Client: The target is ChaB from Cyanobacteriota: MAYENIEQLPEDVKSKLPRGAQQIFLAAFNSAASDGLSEGNASQLAWNYVKTQYKQGSEGHWETIPEGGAGRTTTGTMPAS

The starting antibody Fv, numbered sequentially along each chain, is: VH: EVQLVESGGGLIQPGGSLRLSCAASGLLEDNEWESWVRQAPGKGLEWVSVIYADGLSAYADSVKGRFTISRDNSKNTLYLQMNSLRAEDTAVYYCARFERPSSSWGQGTLVTVSS VL: DIQMTQSPSSLSASVGDRVTITCQASQDFIRPYNWYQQKPGKAPKLLIYDASRLQTGVPSRFSGSGSGTDFTFTISSLQPEDIATYYCQQLGPTRITFGQGTRLEIK

A model of the two together, with the target as the first chain:
């Protein structure tokens, strides 16, 4: 249980991630820490989880993965997904 | 669109071991993750395990210590090693890849654990 | 512990009816909430992702809404082919959690 709010997050997290991604990082880190992961593994997991919803842009800043239409769209004929 | 094909299911006695495989048609990207999900006959979906692209994994409490998820990136294949099998592990096992905004699922492979 | 509480467990409705299914998550991970349809002998099919986004190729009578921990799935006008079991799902960081399912039948 390392962080109470996004202001307490490490500076590299706060400087790189938009506020929405910081909230995701916080929730994921605290969940992993509550499950007994070390601080290092909880941080790794929180970054992994952020990557499922955000991508790193050209300047090193993170932005939301585009919704629909972005390279991963499942147009028309996808049977199960 | 990623295609997933499970294999390795069968009939096994309690206490036995079995290894499931899931062959994927595309590489796992670092913003994606793969999972095993099972469904006992007539029951709902139950998450089993997940692996992130960097190998970090997590398990449902019911399988911790008995099951191991792993991935061979050179073969683009997800594995589930199941040890100390119990009757309640009987289910169809699906592999799934979560690649927002979609998900891909295999057809499932049946594991029956019976004396 | 992370849980998804889905209601109702079963539902019977007539063709043309509006159908509503709800899920409540025990913990908020923001937007990774999905809805699936599953027919007997088949793998689950993704209908709704990120709580409210319609998957490509899914009919527009299906929709999702909600925020925080409370989520709703709606079929605006039930069709005969919609007989299935429906599941909500949360993609949590250390656990992926499904609701217990809603078996939908046509009267």
């Amino acid at each position: 249980m390392a962080y109470e709010n996004i202001e307490q997050l490490p500076e590299d997290v706060k400087s790189k991630l938009p506020r929405g991604a910081q909230q995701i990082f916080l929730a994921a880190f605290n969940s992993a820490a509550s499950d007994g992961l070390s601080e290092g593994n909880a941080s790794q997991l929180a970054w992994n989880y952020v990557k499922t919803q955000y991508k790193q842009g050209s300047e090193g800043h993170w932005e939301t993965i585009p919704e629909g239409g972005a390279g991963r769209t499942t147009t028309g004929t996808m049977p199960a997904s | 669109e990623v295609q997933l094909v499970e294999s390795g299911g069968g009939l096994i006695q309690p206490g036995g071991s079995l290894r499931l495989s899931c062959a994927a048609s595309g590489l796992l990207e670092d913003n994606e993750w793969e999972s095993w999900v099972r469904q006992a006959p007539g029951k709902g979906l139950e998450w089993v395990s997940v692996i992130y692209a960097d190998g970090l994994s997590a398990y449902a409490d019911s399988v911790k210590g008995r099951f191991t998820i792993s991935r061979d990136n050179s073969k683009n294949t997800l594995y589930l090693q199941m040890n100390s099998l119990r009757a309640e592990d009987t289910a169809v096992y699906y592999c799934a890849r979560f690649e927002r905004p979609s998900s891909s699922w295999g057809q499932g492979t049946l594991v029956t654990v019976s004396s | 512990d992370i849980q998804m509480t889905q209601s109702p467990s079963s539902l019977s409705a007539s063709v043309g009816d509006r159908v509503t299914i709800t899920c409540q998550a025990s913990q908020d991970f923001i937007r990774p909430y999905n809805w699936y349809q599953q027919k007997p002998g088949k793998a689950p099919k993704l209908l709704i992702y990120d709580a409210s986004r319609l998957q490509t190729g899914v009919p527009s009578r299906f929709s999702g809404s909600g925020s925080g921990t409370d989520f709703t799935f709606t079929i605006s006008s039930l069709q005969p082919e919609d007989i299935a079991t429906y599941y909500c799902q949360q993609l949590g960081p250390t656990r992926i959690t499904f609701g217990q399912g809603t078996r939908l039948e046509i009267k």

Consultant: All structures and binding changes here are computed predictions, not laboratory measurements.

Client: Evaluate the effect of VL S52->D on predicted affinity for the target.

Consultant: No discernible effect is predicted. Neither serine nor aspartate keeps up a contact with ChaB from this CDR-L2 position, although the binder's placement shifts. The starting design remains the current lead.

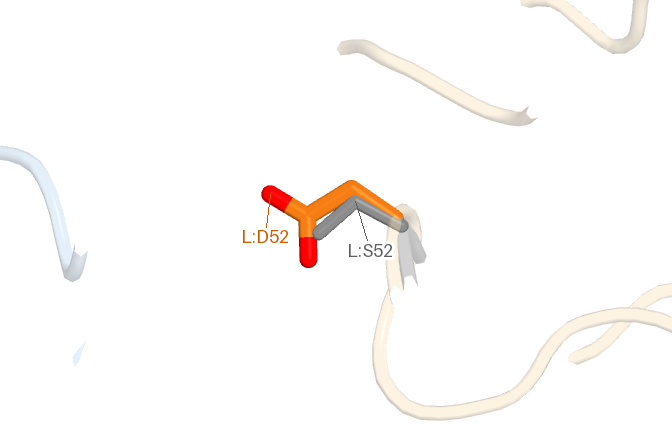
VL S52->D, with the old binder laid onto the new pose, the old side chain gray and the new one orange; target residues, blue in close-ups, are too distant to appear. Dashes in these pictures mark polar contacts in a single prediction; the text follows the consensus of the predictions, so the two can differ.

Client: With the VH A58->L variant, does the binder become less sticky toward the target?

Consultant: No, it is predicted to become stickier. The alanine in CDR-H2 has no lasting contact, whereas leucine reaches target L37 and L45. VL T94 also settles against target D35. The likely benefit is that a longer nonpolar side chain covers a hydrophobic patch that alanine leaves open. This variant becomes the current lead.

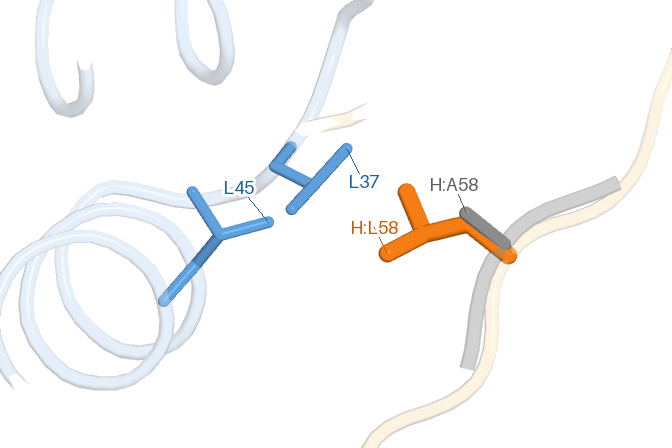
VH A58->L with target L37 and L45.

Client: Would VH R100->K be a step backward for this binder?

Consultant: No, the prediction is more like standing still. Arginine in CDR-H3 hydrogen-bonds to the backbone of target I65, while lysine rests against I65 and bonds to target Q53. The pose shifts, and VL F29 leaves target Y49. One long, positive side chain seems able to stand in for the other. The current lead keeps arginine.

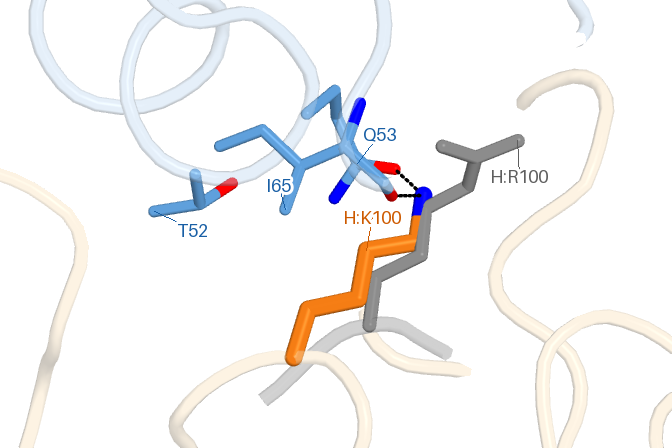
VH R100->K with target T52, Q53 and I65.

Client: Would you expect VH D54->E to loosen this binder's hold on the target?

Consultant: Yes, the predicted hold loosens greatly. This CDR-H2 aspartate hydrogen-bonds to both target Q44 and N48. Glutamate still lies against Q44 but bonds only to N48. The binder shifts, separating VH Y52, L56 and L58 from target N48, Q44 and L45, respectively. New packing of VH R100 on target I65 and VL R31 on target T52 does not compensate. Since the charge is the same, the extra length probably disturbs the loop's fit. Aspartate stays.

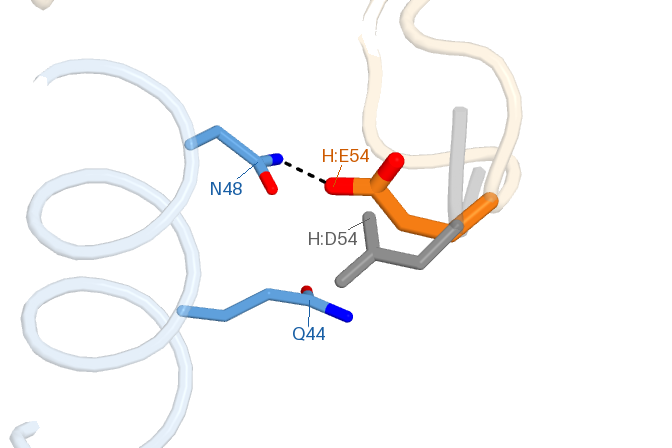
VH D54->E with target Q44 and N48.

Client: How does VL G92->I affect affinity?

Consultant: Predicted affinity decreases. Glycine in CDR-L3 only grazes target Y49, and isoleucine does little more, brushing target S31 and Y49. Meanwhile, VH W33 and VL F29 both lose their packing against that tyrosine. The added bulk or reduced backbone freedom may unsettle the arrangement around it. The current lead keeps glycine.

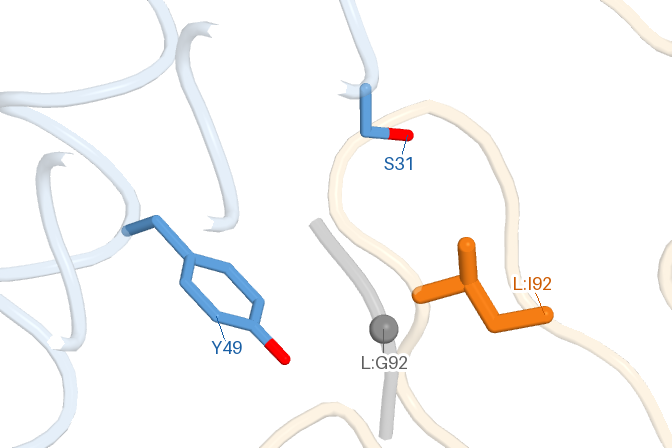
VL G92->I with target S31 and Y49.

Client: Does VL Q27->M make the binder less sticky?

Consultant: No, it is modelled as about equally sticky. The CDR-L1 glutamine just skims target A27, and methionine finds no stable partner. There appears to be little to gain or lose in this swap at the rim, and the current lead stands.

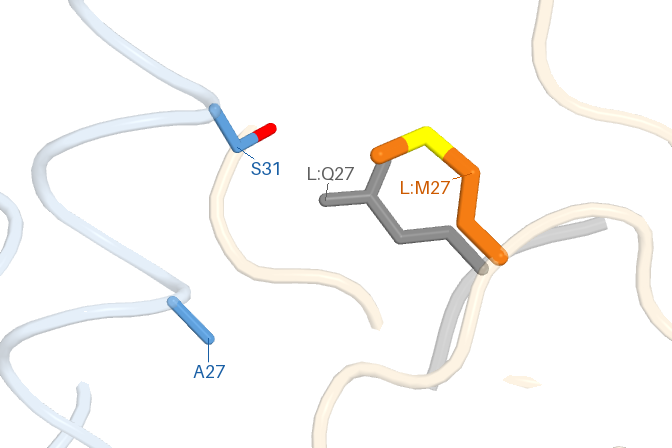
VL Q27->M with target A27 and S31.

Client: Would VH E29->Y be a step backward?

Consultant: Yes, predicted binding worsens sharply. Glutamate in CDR-H1 has no persistent contact, while tyrosine lightly touches T73, T74 and T75 near the target's C-terminus. The pose changes, and VL T94 comes away from target L45. That rearrangement may contribute, but the contacts do not really explain so large a drop. The substitution is not kept.

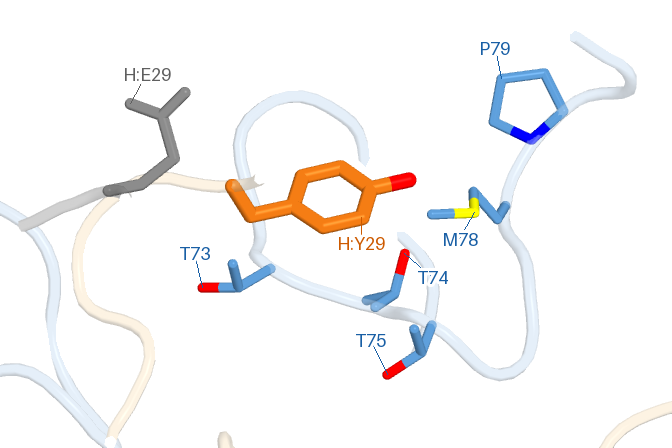
VH E29->Y with target T73, T74, T75, M78 and P79, the old binder laid onto the new pose.

Client: Would you expect VL D28->A to loosen the hold?

Consultant: No, the computed hold is essentially unchanged. Alanine gives up the CDR-L1 aspartate's faint touch on target A27. As the binder shifts, VL I30 gains packing against A27 and VL F29 loses it against target S31, which may amount to an even trade. The current lead keeps aspartate.

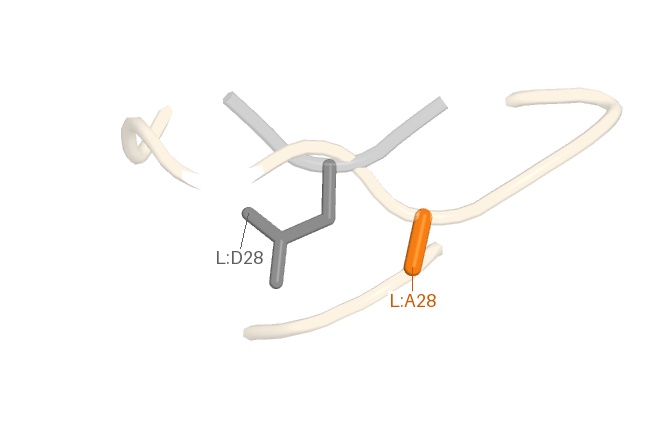
VL D28->A, with the old binder laid onto the new pose and no target residue near enough to draw.

Client: Evaluate the effect of VH D54->M on affinity.

Consultant: Affinity is predicted to decrease. Methionine lies against target Q44 and L45 but lacks the aspartate's hydrogen bonds to target Q44 and N48. The pose moves, and VH Y52, L56 and L58 lose the same contacts as in the glutamate variant. Both longer replacements disturb CDR-H2, which suggests that the site suits a short hydrogen-bond acceptor. Aspartate stays.

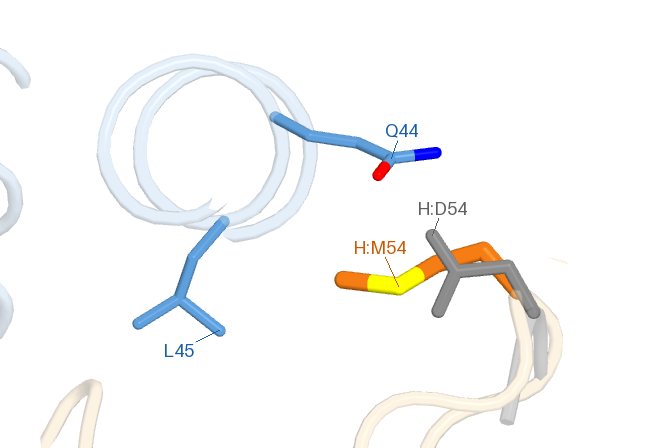
VH D54->M with target Q44 and L45, the old binder laid onto the new pose.

Client: With VL L91->I, does the binder become less sticky?

Consultant: Yes, less sticky in the prediction. Either residue hydrogen-bonds to target Y49 through the CDR-L3 backbone, so the losses lie elsewhere: VH W33 and VL F29 part from target Y49, and VL T94 from target L45. Isoleucine branches closer to the backbone, which may nudge its neighbors out of place. The current lead keeps leucine.

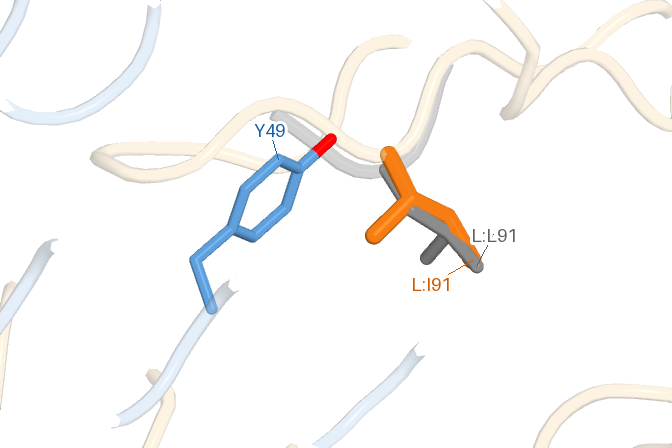
VL L91->I with target Y49.

Client: Would VH L56->G set this binder back?

Consultant: Yes, modelled binding is far worse. The CDR-H2 leucine nestles against target Q44 and L45, and glycine has no side chain to replace it. VL F29 also loses contact with target Y49. Uncovering this part of the target helix is the likely cost, perhaps along with a floppier loop. Leucine is retained.

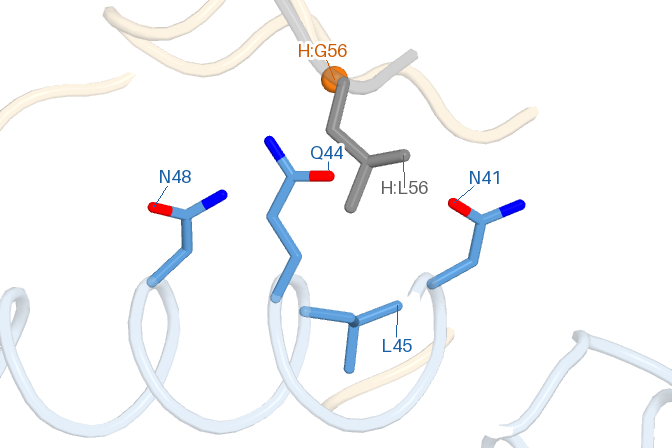
VH L56->G with target N41, Q44, L45 and N48.

Client: Would you expect VH P101->Y to loosen the binder's hold?

Consultant: No, it is expected to tighten it. Proline in CDR-H3 only brushes target P66 and G68. Tyrosine lies along target I65, P66 and E67 and hydrogen-bonds to the I65 backbone. The binder's own framework residue VL Y49 also gains packing and a hydrogen bond with target E67, though VL I30 leaves target Q23. A broad ring on a residue that can hydrogen-bond seems well suited to this target loop with its accessible backbone. This variant, which also carries VH L58, becomes the current lead.

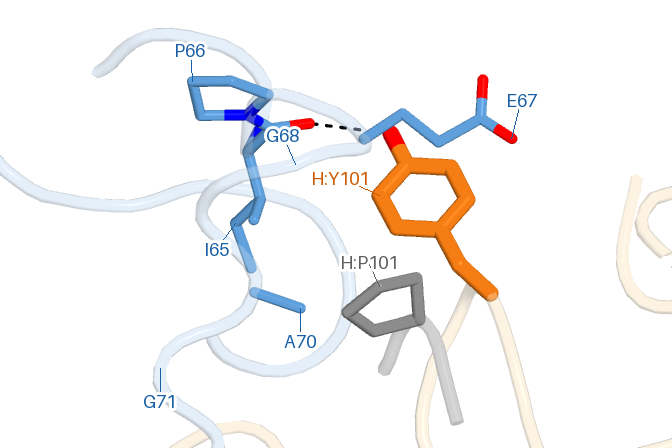
VH P101->Y with target I65, P66, E67, G68, A70 and G71.

Client: What does VL T94->I do to affinity?

Consultant: It has no discernible effect on predicted affinity. Threonine in CDR-L3 sits against target A32, D35 and L45 and hydrogen-bonds to D35. Isoleucine keeps that packing and adds target S31, but has no hydroxyl for the bond. The extra surface plausibly offsets the loss. The current lead keeps threonine.

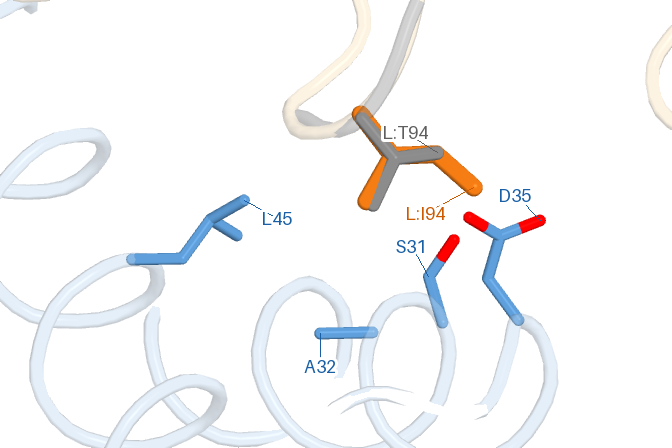
VL T94->I with target S31, A32, D35 and L45.

Client: Is the VH W33->R variant less sticky toward the target?

Consultant: No, it is predicted to be stickier. Tryptophan in CDR-H1 presses against target Y49 and T52, while arginine keeps only Y49. VL I30 regains target Q23, and VH R100 loses a hydrogen bond to the backbone of target Q53. Arginine's positive group can pair favorably with an aromatic ring, but that is conjecture here, and the contacts alone do not account for the gain. This becomes the current lead, with VH L58 and Y101 carried along.

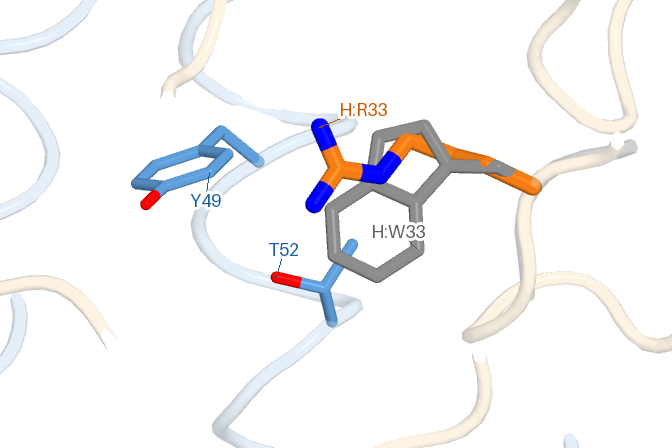
VH W33->R with target Y49 and T52.

Client: Would VL R53->S be a step backward?

Consultant: No, predicted binding stays about where it is. Arginine in CDR-L2 forms a salt bridge with target E67, and serine makes no regular contact. The bridge appears dispensable, possibly because VH Y101 and VL Y49 already engage that glutamate. The current lead still keeps arginine.

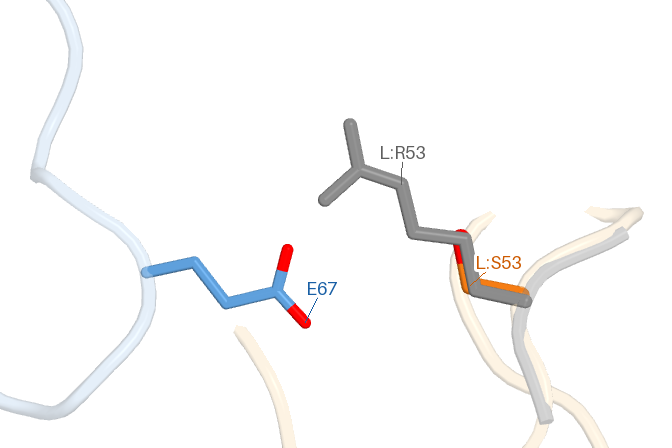
VL R53->S with target E67.

Client: Would VL F29->D loosen the hold?

Consultant: No, the modelled hold is much the same. Phenylalanine in CDR-L1 leans on target S31, whereas aspartate merely grazes target A27. VL I30 loses target I24, but VL R31 gains a hydrogen bond to target S31 and VL P32 meets target Q53. The loop seems to compensate by redistributing its contacts. The substitution is not carried forward.

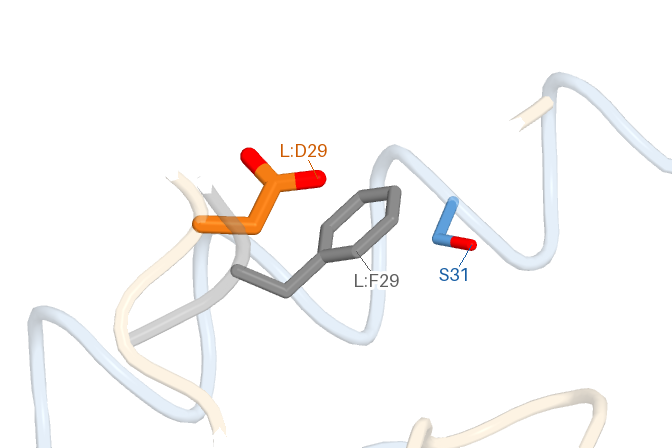
VL F29->D with target S31.

Client: Evaluate the effect of VL P32->L on affinity.

Consultant: Computed affinity shows no discernible change. This CDR-L1 proline lightly touches target Y49 and Q53, and leucine makes fuller contact with Q53. Setting a nonpolar side chain against a polar glutamine may simply offer little. The current lead keeps proline.

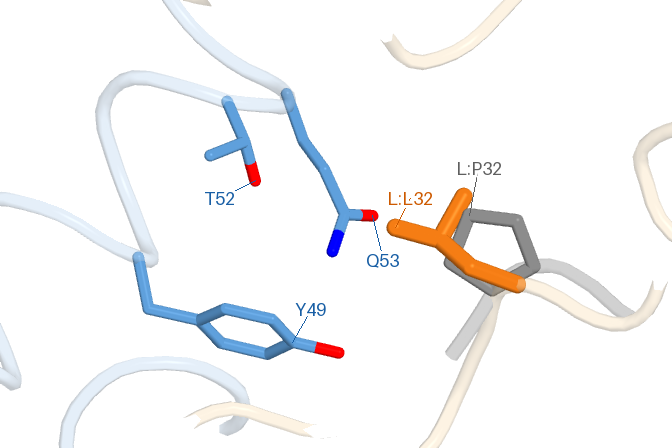
VL P32->L with target Y49, T52 and Q53.

Client: With VH E32->A, does the binder become less sticky?

Consultant: No, it is predicted to be about as sticky. Neither residue at this CDR-H1 position engages ChaB consistently, so removing the charge apparently costs nothing of note. The current lead is unchanged.

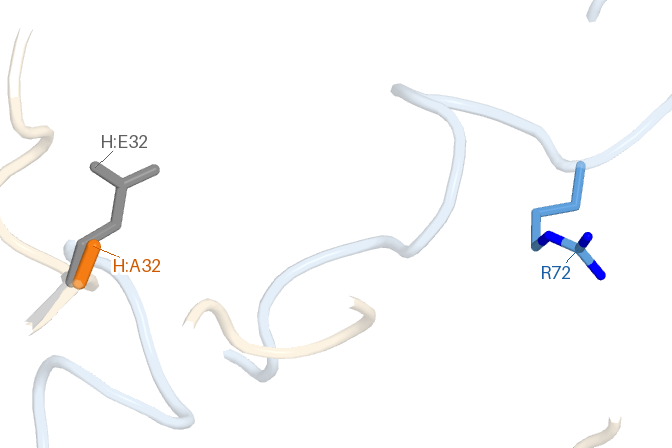
VH E32->A with target R72.

Client: Which design comes out best overall?

Consultant: The one combining VH A58->L, VH P101->Y and VH W33->R. Its predicted binding is far better than the starting design's, and its interface is modelled with confidence. Its sequence is: VH: EVQLVESGGGLIQPGGSLRLSCAASGLLEDNERESWVRQAPGKGLEWVSVIYADGLSLYADSVKGRFTISRDNSKNTLYLQMNSLRAEDTAVYYCARFERYSSSWGQGTLVTVSS VL: DIQMTQSPSSLSASVGDRVTITCQASQDFIRPYNWYQQKPGKAPKLLIYDASRLQTGVPSRFSGSGSGTDFTFTISSLQPEDIATYYCQQLGPTRITFGQGTRLEIK

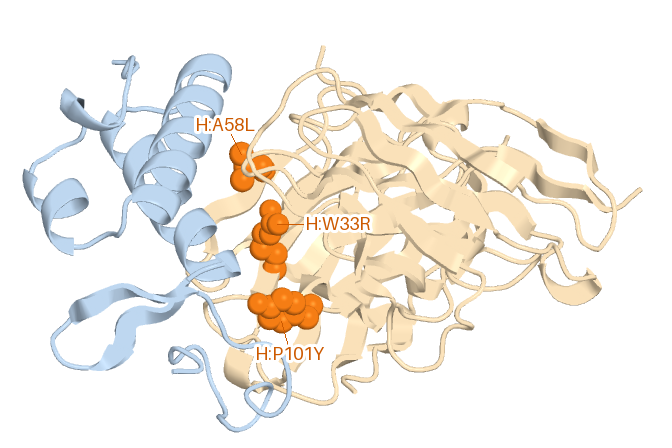
The whole final complex, with the target pale blue, the binder pale orange and the side chains that differ from the start as orange spheres.

Client: What does this target want from a binder?

Consultant: The predictions favor a close fit between CDR-H2 and the target helix bearing Q44, L45 and N48. That means a short hydrogen-bonding aspartate at VH 54 and nonpolar bulk, here leucine, at VH 56 and 58. Against the target loop from I65 to E67, they favor tyrosine over proline at VH 101, with arginine or lysine beside it at VH 100.

Around target Y49, they prefer arginine to tryptophan at VH 33, together with leucine at VL 91 and glycine at VL 92. VL 94 accepts threonine or isoleucine. VL P93 rests on target A28 and Y49, and VL R95 forms a salt bridge with target D35, though no variant tests either. The substitutions tried in CDR-L1 and CDR-L2 make little predicted difference.

The predictions argue against lengthening VH 54, stripping the side chain from VH 56, putting isoleucine at VL 91 or 92, and placing tyrosine at VH 29. Even a conservative substitution can weaken predicted binding here, apparently by displacing the contacts its neighbors make.